Substitutions in an antibody Fv designed against an Activator of Hsp90 ATPase homologue 1/2-like protein

The target is the Activator of Hsp90 ATPase homologue 1/2-like C-terminal domain-containing protein from Alphaproteobacteria.

Target sequence: MSTAEVKAKVALNLDADPQAVFAAWVDPSMMERWLFKSPTNTLEAQTDPRAGGAFSIVEHESSEIITHDGRYAICEAPTRLSFTLAVPQHFAGLAQIDVTVTPRASGSHLDFQASGAGPPDAQQLWEKMIANLAQVLKAH

Starting Fv, with heavy (HC) and light (LC) chains each numbered sequentially: VH: QVQLVQSGAEVKKPGSSVKVSCKAFGGTSSIRAFSWVRQAPGQGLEWMGRIIPSLGTANYAQKFQGRVTLIADKSTNTAYMELSSLRSEDTAVYYCAGRMLGEDGKDILIWGQGTMVTVSS VL: DIQMTQSPSSLSASVGDRVTITCRASQGIYYSLAWYQQKPEKAPKSLIYAASILYSGVPSRFSGSGSGTDFTLTISSLQPEDFATYYCQQNLILPHTFGGGTKVEIK

Here is the predicted structure of the unmutated complex.
């Protein structure tokens, strides 16, 4: 089996426990604070966080509407999340997103990977968004 | 700042339909989602559905599926809720709530004043 | 649908009292819980979202806590304007169901 091209890989330690880290990926009110968030956009997220469930995030940026749609393949709180991601306004095809949350004595370790389709600057984009995740988790 | 103003009270006969409007005034930001909630006399809040104006997509509580239609007019920043095949148990105050981004980057959820719909034979 | 159970259904309290209201979800909802205040003949007022984040302009005596299935709204020192009915709502999974309400009454 051929492996999909890795477009982004991010690993870091977070001060939040695994349950809080996992919730930030599937809880709409948390997702809207960091995932695809910018100072000038607004987001409306909806999820069905189970294996086979769908999610959507509608982004409004100026006059532009950007849709983020996907489906969970793995949703094993608090440690494993895997989903497809389509953003047709930005790239063709499907990204595969894999998230692993590992407990630490204090906080968590996050392993993130995006593979398959994606924009050419996927690494920088995901690094920035996951840095925002870390900030949101500190405030919560 | 932003206010949601709903259409006036209505008295309806069983079997008819009602259409309640909800218009946003007084802000520069568009309402990103409208939710509709009703409250029968002396009862709690009941979620009916939600519409995303930019997409025109709506989601409904199963109880209302087939009887409720949500419409949004992005150009006028107005949402409409139409409920058909009215029955006496549909007597309630109908609220709209609008979701938007505040100047501090936090969620704002604002409520209309409510519209009393009375269904009597 | 996710059922939201509030308790108590009503309570009596005096100005200055600490008031605690609970809300329980029939399945895990992470932090996707909101609190509203409603006075008679008035529209609801938004208090808290994401379990613990106050909307702008909400007095700091209001606080929310909890995650998963068990959530609490606390009023640290009850004021005369706080006598009202309080509702929780989950917004993780459609339909975004409300709790049955808790009426906070004087004395």
């Amino acid at each position: 089996m051929s492996t999909a091209e890795v477009k982004a890989k991010v690993a870091l330690n977070l001060d939040a426990d695994p349950q809080a880290v996992f919730a930030a990926w599937v809880d709409p009110s948390m997702m809207e604070r960091w995932l695809f968030k910018s100072p000038t956009n607004t987001l409306e997220a909806q999820t069905d966080p189970r294996a086979g469930g769908a999610f959507s995030i509608v982004e409004h940026e100026s006059s532009e509407i950007i849709t983020h749609d996907g489906r969970y393949a793995i949703c094993e709180a608090p440690t494993r999340l895997s989903f497809t991601l389509a953003v047709p306004q930005h790239f063709a095809g499907l990204a595969q997103i894999d998230v692993t949350v590992t407990p630490r004595a204090s906080g968590s370790h996050l392993d993130f990977q995006a593979s398959g389709a994606g924009p050419p600057d996927a690494q920088q984009l995901w690094e920035k968004m996951i840095a925002n995740l870390a900030q949101v988790l500190k405030a919560h | 700042q932003v206010q949601l103003v709903q259409s006036g009270a209505e008295v309806k006969k069983p079997g008819s339909s009602v259409k309640v409007s909800c218009k946003a005034f007084g802000g520069t930001s568009s309402i990103r989602a409208f939710s509709w909630v009703r409250q029968a006399p002396g009862q709690g809040l009941e979620w009916m559905g939600r519409i995303i104006p930019s997409l025109g997509t709506a989601n409904y509580a199963q109880k209302f599926q087939g009887r409720v239609t949500l419409i949004a007019d992005k150009s006028t920043n107005t949402a409409y809720m139409e409920l058909s095949s009215l029955r006496s148990e549909d007597t309630a105050v109908y609220y709209c709530a609008g979701r938007m981004l505040g100047e501090d980057g936090k969620d704002i959820l604002i409520w209309g004043q409510g519209t009393m719909v009375t269904v009597s034979s | 649908d996710i059922q939201m159970t509030q308790s108590p259904s009503s309570l009596s309290a005096s100005v200055g009292d600490r008031v605690t209201i609970t809300c329980r979800a029939s399945q895990g909802i992470y932090y996707s819980l909101a609190w509203y205040q409603q006075k008679p003949e008035k529209a609801p007022k938004s208090l808290i979202y994401a379990a613990s984040i106050l909307y702008s302009g909400v007095p700091s005596r209001f606080s929310g806590s909890g995650s998963g299935t068990d959530f609490t709204l606390t009023i640290s020192s009850l004021q005369p304007e706080d006598f009202a009915t309080y509702y929780c709502q989950q917004n993780l999974i459609l339909p975004h169901t409300f709790g049955g309400g808790t009426k906070v009454e004087i004395k």

All structures and binding outcomes described here are computational predictions, not measurements.

The first step changes LC Tyr31 to Phe in CDR-L1. The tyrosine rests against target Ala23 and His140 and makes a backbone hydrogen bond to target Asp27. The substitution is expected to hurt binding, and the starting design remains the incumbent. The variant cannot be placed reliably on the target, so its contacts are unknown. Since only the hydroxyl is removed, that group probably contributes something.

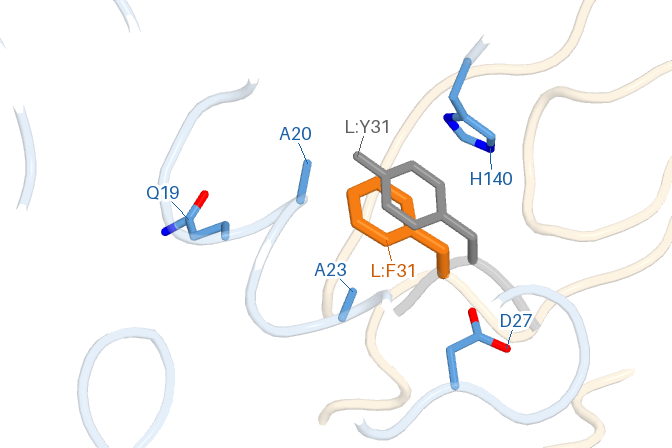
LC Tyr31 to Phe near target Ala23, Asp27 and His140, with the old side chain in gray, the new one in orange and target residues in blue. Here and below, any dashes link polar atoms that lie close in one sampled model; the text follows the consensus of the predictions, so the two can differ.

Step 2 changes LC Leu92 to Ile in CDR-L3, where the leucine lies against Pro49 in a target loop. This is expected to hurt badly, and no dependable model of the complex emerges. The residues are equal in size, which points to shape as the cause: isoleucine branches next to the backbone and may fit poorly here.

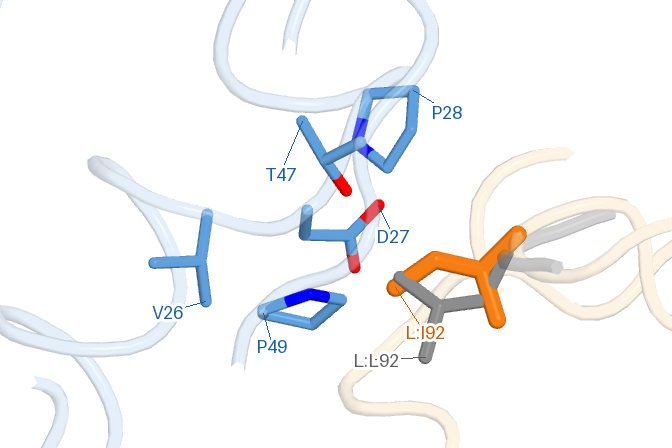
LC Leu92 to Ile, overlaid on the incumbent's pose, with target Pro28, Thr47 and Pro49.

In CDR-H2, step 3 changes HC Asn59 to Arg. The asparagine only grazes target Gln46. Arginine is expected to hurt. Its position in the complex is uncertain, though a long, charged side chain may be hard to accommodate at this margin.

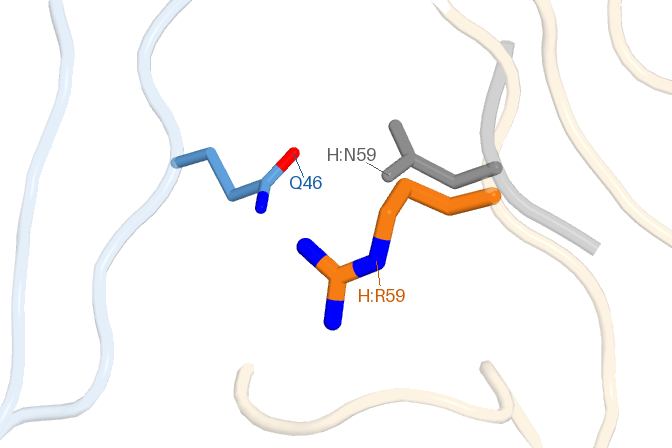
HC Asn59 to Arg beside target Gln46.

Step 4 changes LC Tyr30 to Ile, replacing a CDR-L1 ring that covers target Phe22, Ala23 and Val26 on a helix and the adjoining Asp27. The change is expected to hurt considerably. The modelling gives no trustworthy arrangement, but a short, branched side chain plausibly covers less of this largely nonpolar patch.

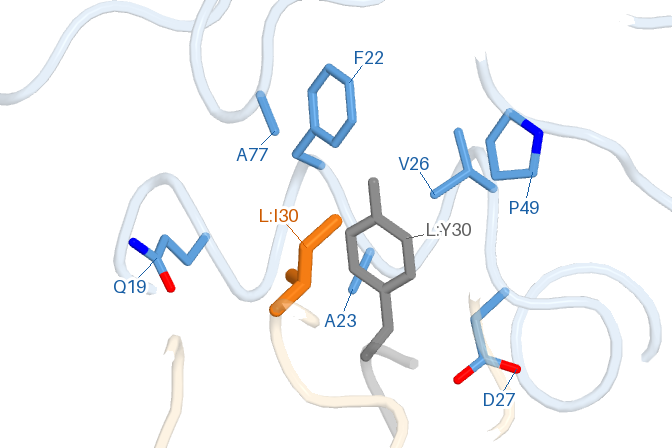
LC Tyr30 to Ile with target Phe22, Ala23, Val26 and Asp27.

HC Ser54 to Ile follows in step 5, at a CDR-H2 position that sits against Ile65 on a target strand. It is expected to hurt a great deal, and the binding geometry is left unresolved. Although the target neighbor is hydrophobic, the space may admit only a small residue, or the serine hydroxyl may matter.

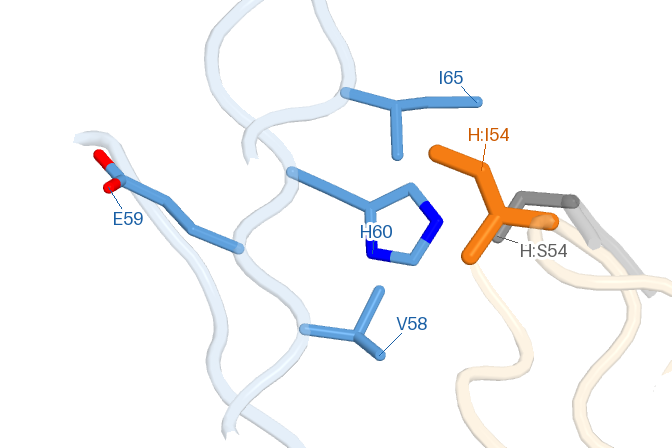
HC Ser54 to Ile, overlaid on the incumbent's pose, with target Val58, His60 and Ile65.

Step 6 changes HC Arg99 to Lys in CDR-H3. The arginine forms salt bridges with target Glu32 and Glu44 and also lies against the latter. Lysine is expected to help greatly, and this variant becomes the incumbent. It keeps the salt bridges and adds a hydrogen bond to the backbone of target Leu43. Its compact ammonium group probably fits between the glutamates more neatly than the broad guanidinium, supplying the same charge while reaching the target main chain.

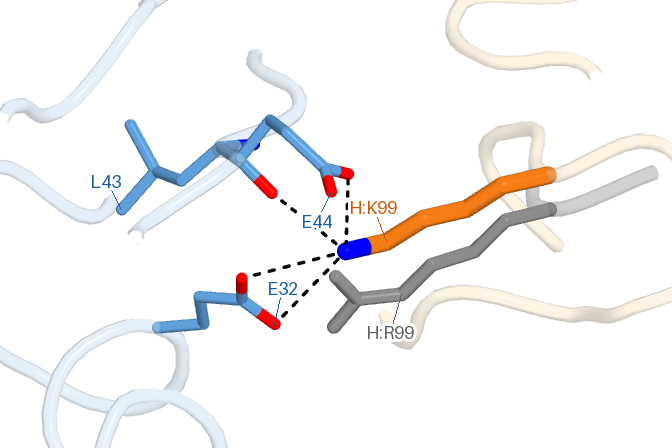
HC Arg99 to Lys with target Glu32, Leu43 and Glu44.

Also in CDR-H3, step 7 changes HC Gly105 to Tyr. The glycine makes a backbone hydrogen bond to Lys37 in a target loop. The substitution is expected to hurt severely. No reliable complex is obtained; a bulky ring may crowd the target loop, or CDR-H3 may need a backbone conformation that glycine adopts most easily.

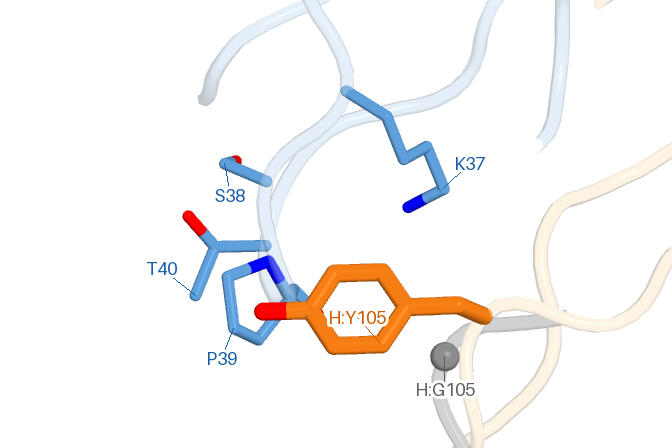
HC Gly105 to Tyr, overlaid on the incumbent's pose, with target Lys37, Ser38, Pro39 and Thr40.

Step 8 changes LC Tyr30 to Arg. In the incumbent, the ring lies on target Phe22, Ala23 and Val26. Arginine here is expected to hurt markedly, and its contacts cannot be assigned with confidence. Placing a charge against this nonpolar surface is likely to be costly, as is losing the ring.

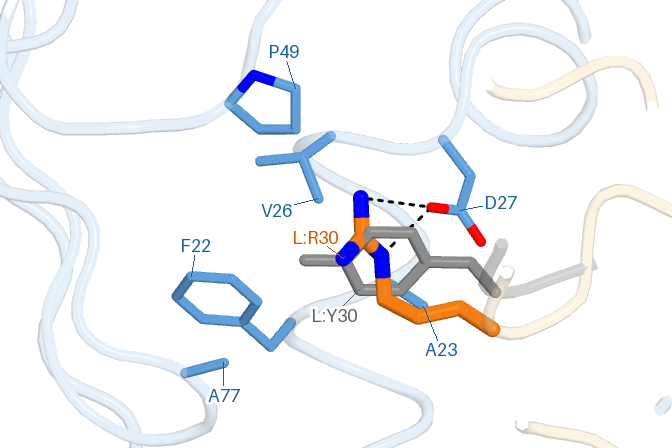
LC Tyr30 to Arg with target Phe22, Ala23 and Val26.

In step 9, the substitution is LC Ser32 to Lys in CDR-L1. The serine engages target Asp27 through side-chain and backbone hydrogen bonds. This is expected to hurt substantially. The variant has no well-defined placement on the target. Lysine complements aspartate in charge, but it is probably too long for a site where serine bonds at close range.

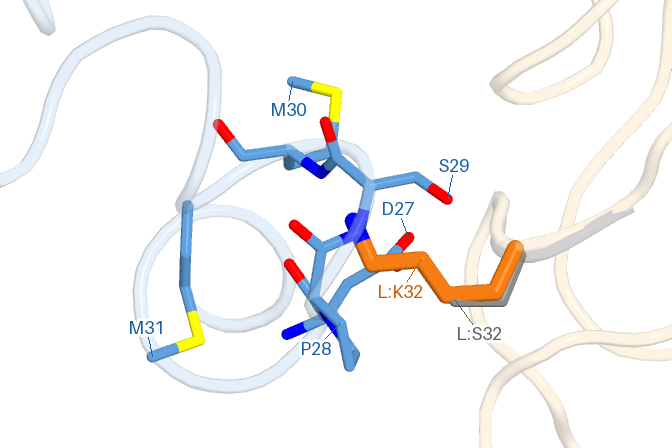
LC Ser32 to Lys, overlaid on the incumbent's pose, with target Asp27, Pro28, Ser29 and Met30.

Step 10 changes LC Leu92 to Phe. In the incumbent's model, the leucine makes only glancing contact with target Val26, Asp27, Pro28 and Thr47. The substitution is expected to help strongly and is carried forward with HC Lys99. The new ring lies against target Pro28 and Pro49. Elsewhere, HC Arg32 gains a hydrogen bond to the backbone of target Ser62, and LC Ser32 gains hydrogen bonds to the side chain and backbone of target Ser29. LC Ser32 also gives up its backbone bond to target Asp27, and LC Ile53 loses its contact with target His140. Aromatic faces pair well with proline rings, which may explain why phenylalanine suits this site better than either leucine or isoleucine.

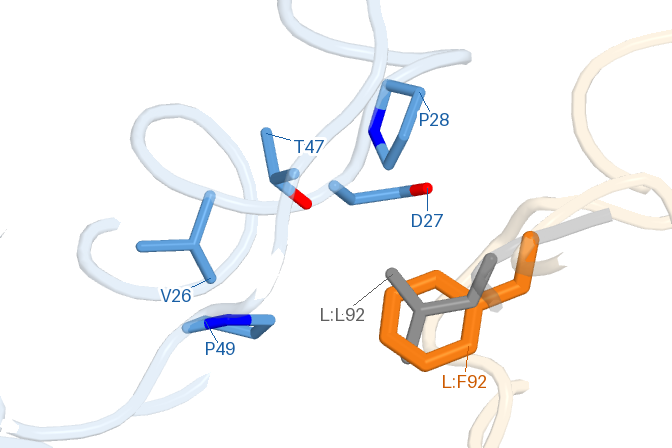
LC Leu92 to Phe with target Val26, Asp27, Pro28, Thr47 and Pro49.

Further along CDR-L3, step 11 changes LC Leu94 to Phe. The leucine just brushes target Gln46. Phenylalanine is expected to help, and it joins HC Lys99 and LC Phe92 in the incumbent. The ring now rests on target Gln46, probably because its larger, flat surface closes a gap over this strand.

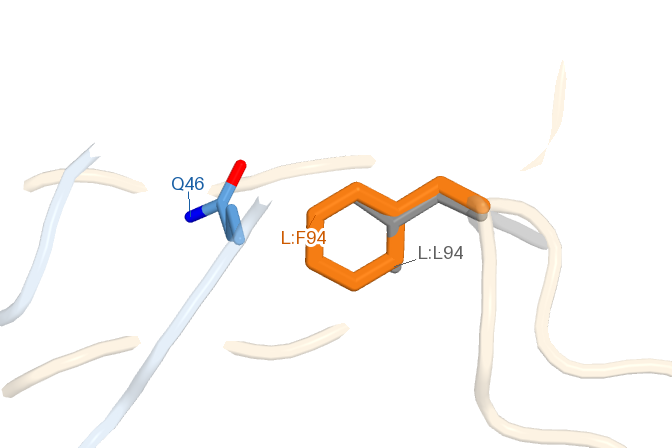
LC Leu94 to Phe beside target Gln46.

Step 12 changes HC Asn59 to Asp, where the asparagine still scarcely reaches target Gln46. It is expected neither to help nor to hurt, and is not kept. Aspartate makes the same marginal contact. Taken with the arginine result, this suggests that the position accepts a similarly sized acid more readily than a long, basic side chain.

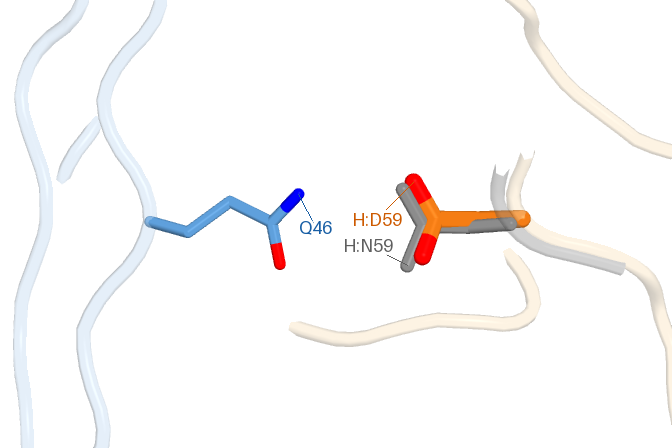
HC Asn59 to Asp beside target Gln46.

HC Ala33 to Val, in CDR-H1, is step 13. The alanine is in slight contact with target Glu44. Predicted binding is essentially unchanged, and the incumbent stands. Valine sits more closely against that glutamate, but HC Ile52 loses its own contact with it, so the gain and loss may cancel.

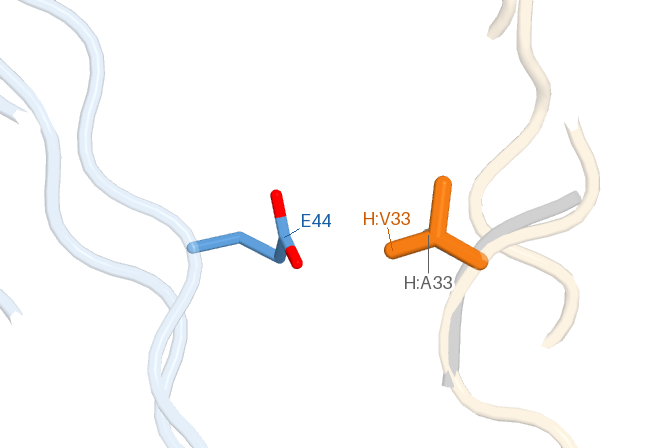
HC Ala33 to Val beside target Glu44.

Step 14 changes LC Asn91 to Asp in CDR-L3, where the asparagine hydrogen-bonds to target Ser29. The change is expected to hurt. Aspartate retains this bond, but LC Ser32 loses its bond to the backbone of target Ser29. The added negative charge may disturb the local polar network, which already includes the acidic target Asp27.

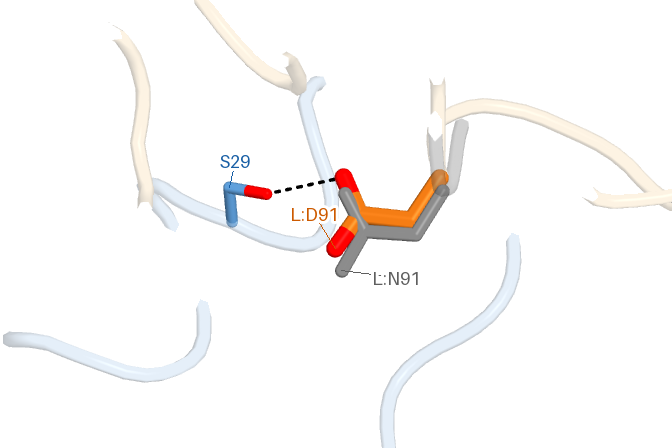
LC Asn91 to Asp beside target Ser29.

Step 15 changes LC Tyr30 to Lys, with the ring now contacting target Ala23, Val26 and Asp27. Lysine is expected to hurt greatly, and the model of the complex is too uncertain to interpret. Since isoleucine and arginine fare similarly, loss of the tyrosine's broad surface is a likelier common cause than charge alone.

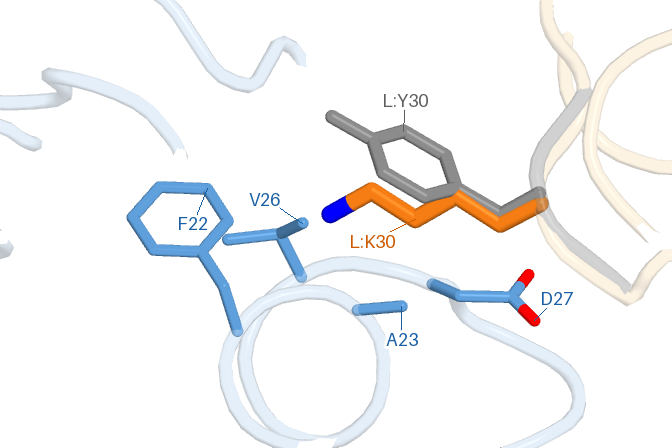
LC Tyr30 to Lys, overlaid on the incumbent's pose, with target Phe22, Ala23, Val26 and Asp27.

In step 16, LC Tyr31 to Asn replaces a residue that lies against target Ala23 and Met30 and makes a backbone hydrogen bond to target Asp27. This is expected to hurt. The backbone bond survives, but the side-chain packing disappears, presumably because asparagine is too short. Together with the phenylalanine result, this suggests that both ring and hydroxyl are useful.

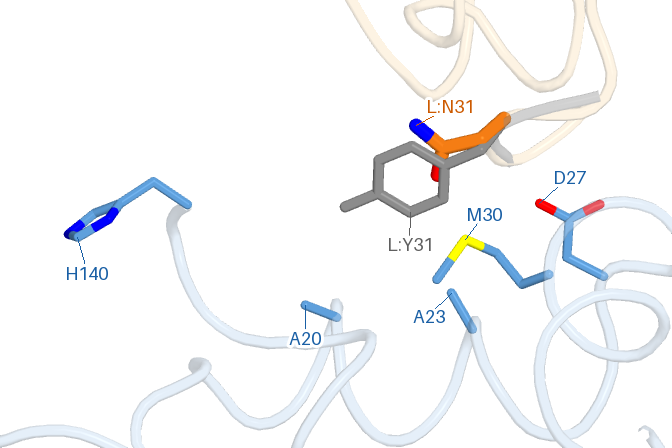
LC Tyr31 to Asn with target Ala23, Asp27 and Met30.

Step 17 changes LC Ser52 to Leu in CDR-L2, where the serine lightly touches target His140. The substitution is expected to make little difference and is not adopted. Leucine makes fuller contact with the histidine, but this residue ends the target chain and may be too mobile to offer much benefit.

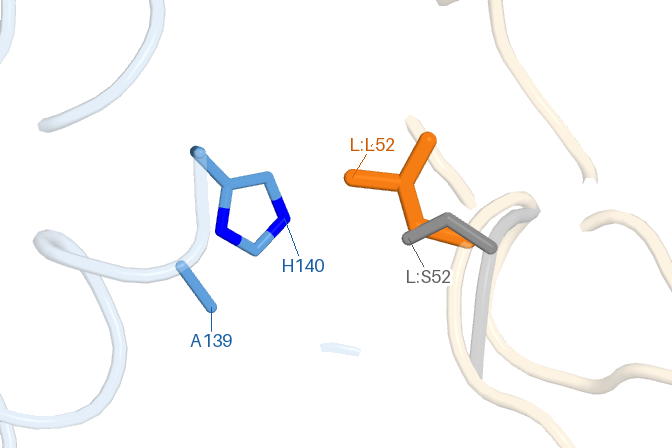
LC Ser52 to Leu with target Ala139 and His140.

The best design overall is the incumbent from step 11, which carries HC Arg99 to Lys, LC Leu92 to Phe and LC Leu94 to Phe. Together, these substitutions are expected to help binding greatly relative to the start, and the interface is modelled with confidence.

Final sequence: VH: QVQLVQSGAEVKKPGSSVKVSCKAFGGTSSIRAFSWVRQAPGQGLEWMGRIIPSLGTANYAQKFQGRVTLIADKSTNTAYMELSSLRSEDTAVYYCAGKMLGEDGKDILIWGQGTMVTVSS VL: DIQMTQSPSSLSASVGDRVTITCRASQGIYYSLAWYQQKPEKAPKSLIYAASILYSGVPSRFSGSGSGTDFTLTISSLQPEDFATYYCQQNFIFPHTFGGGTKVEIK

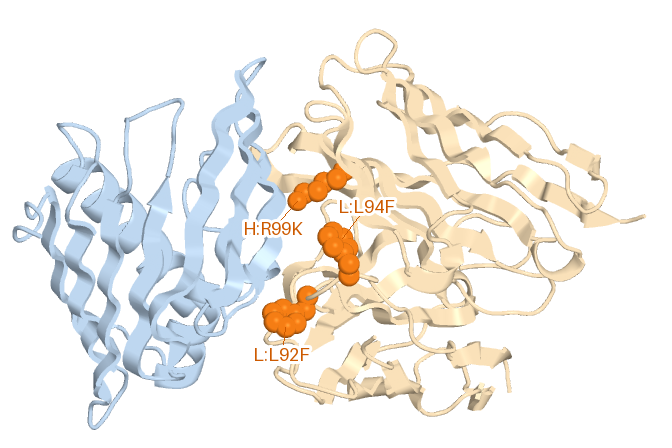
The whole final complex, with the target in pale blue, the binder in pale orange and side chains that differ from the start as orange spheres.

For this target, the predictions favor aromatic LC residues combined with a well-placed positive charge on the HC. Lysine is preferred to arginine at HC position 99, where it links target Glu32, Glu44 and the Leu43 backbone. Phenylalanine is favored at LC position 92, against target Pro28 and Pro49, and at LC position 94, against target Gln46. LC Tyr30 and Tyr31, over the target surface around Ala23, are preferred to every replacement tried. Short, neutral hydrogen-bonding residues, LC Ser32 and Asn91, suit the region of target Asp27 and Ser29, and the small HC Ser54 and Gly105 are best retained. HC Arg32, Ile52, Leu55 and Leu101 and LC Ile53 also contribute modelled contacts, though their preferences are untested.

The predictions argue against bulky replacements at HC positions 54 and 105, long basic side chains at LC positions 30 and 32 or HC position 59, isoleucine at LC positions 30 and 92, and aspartate at LC position 91. Extra packing from valine at HC position 33 or leucine at LC position 52 brings no expected gain.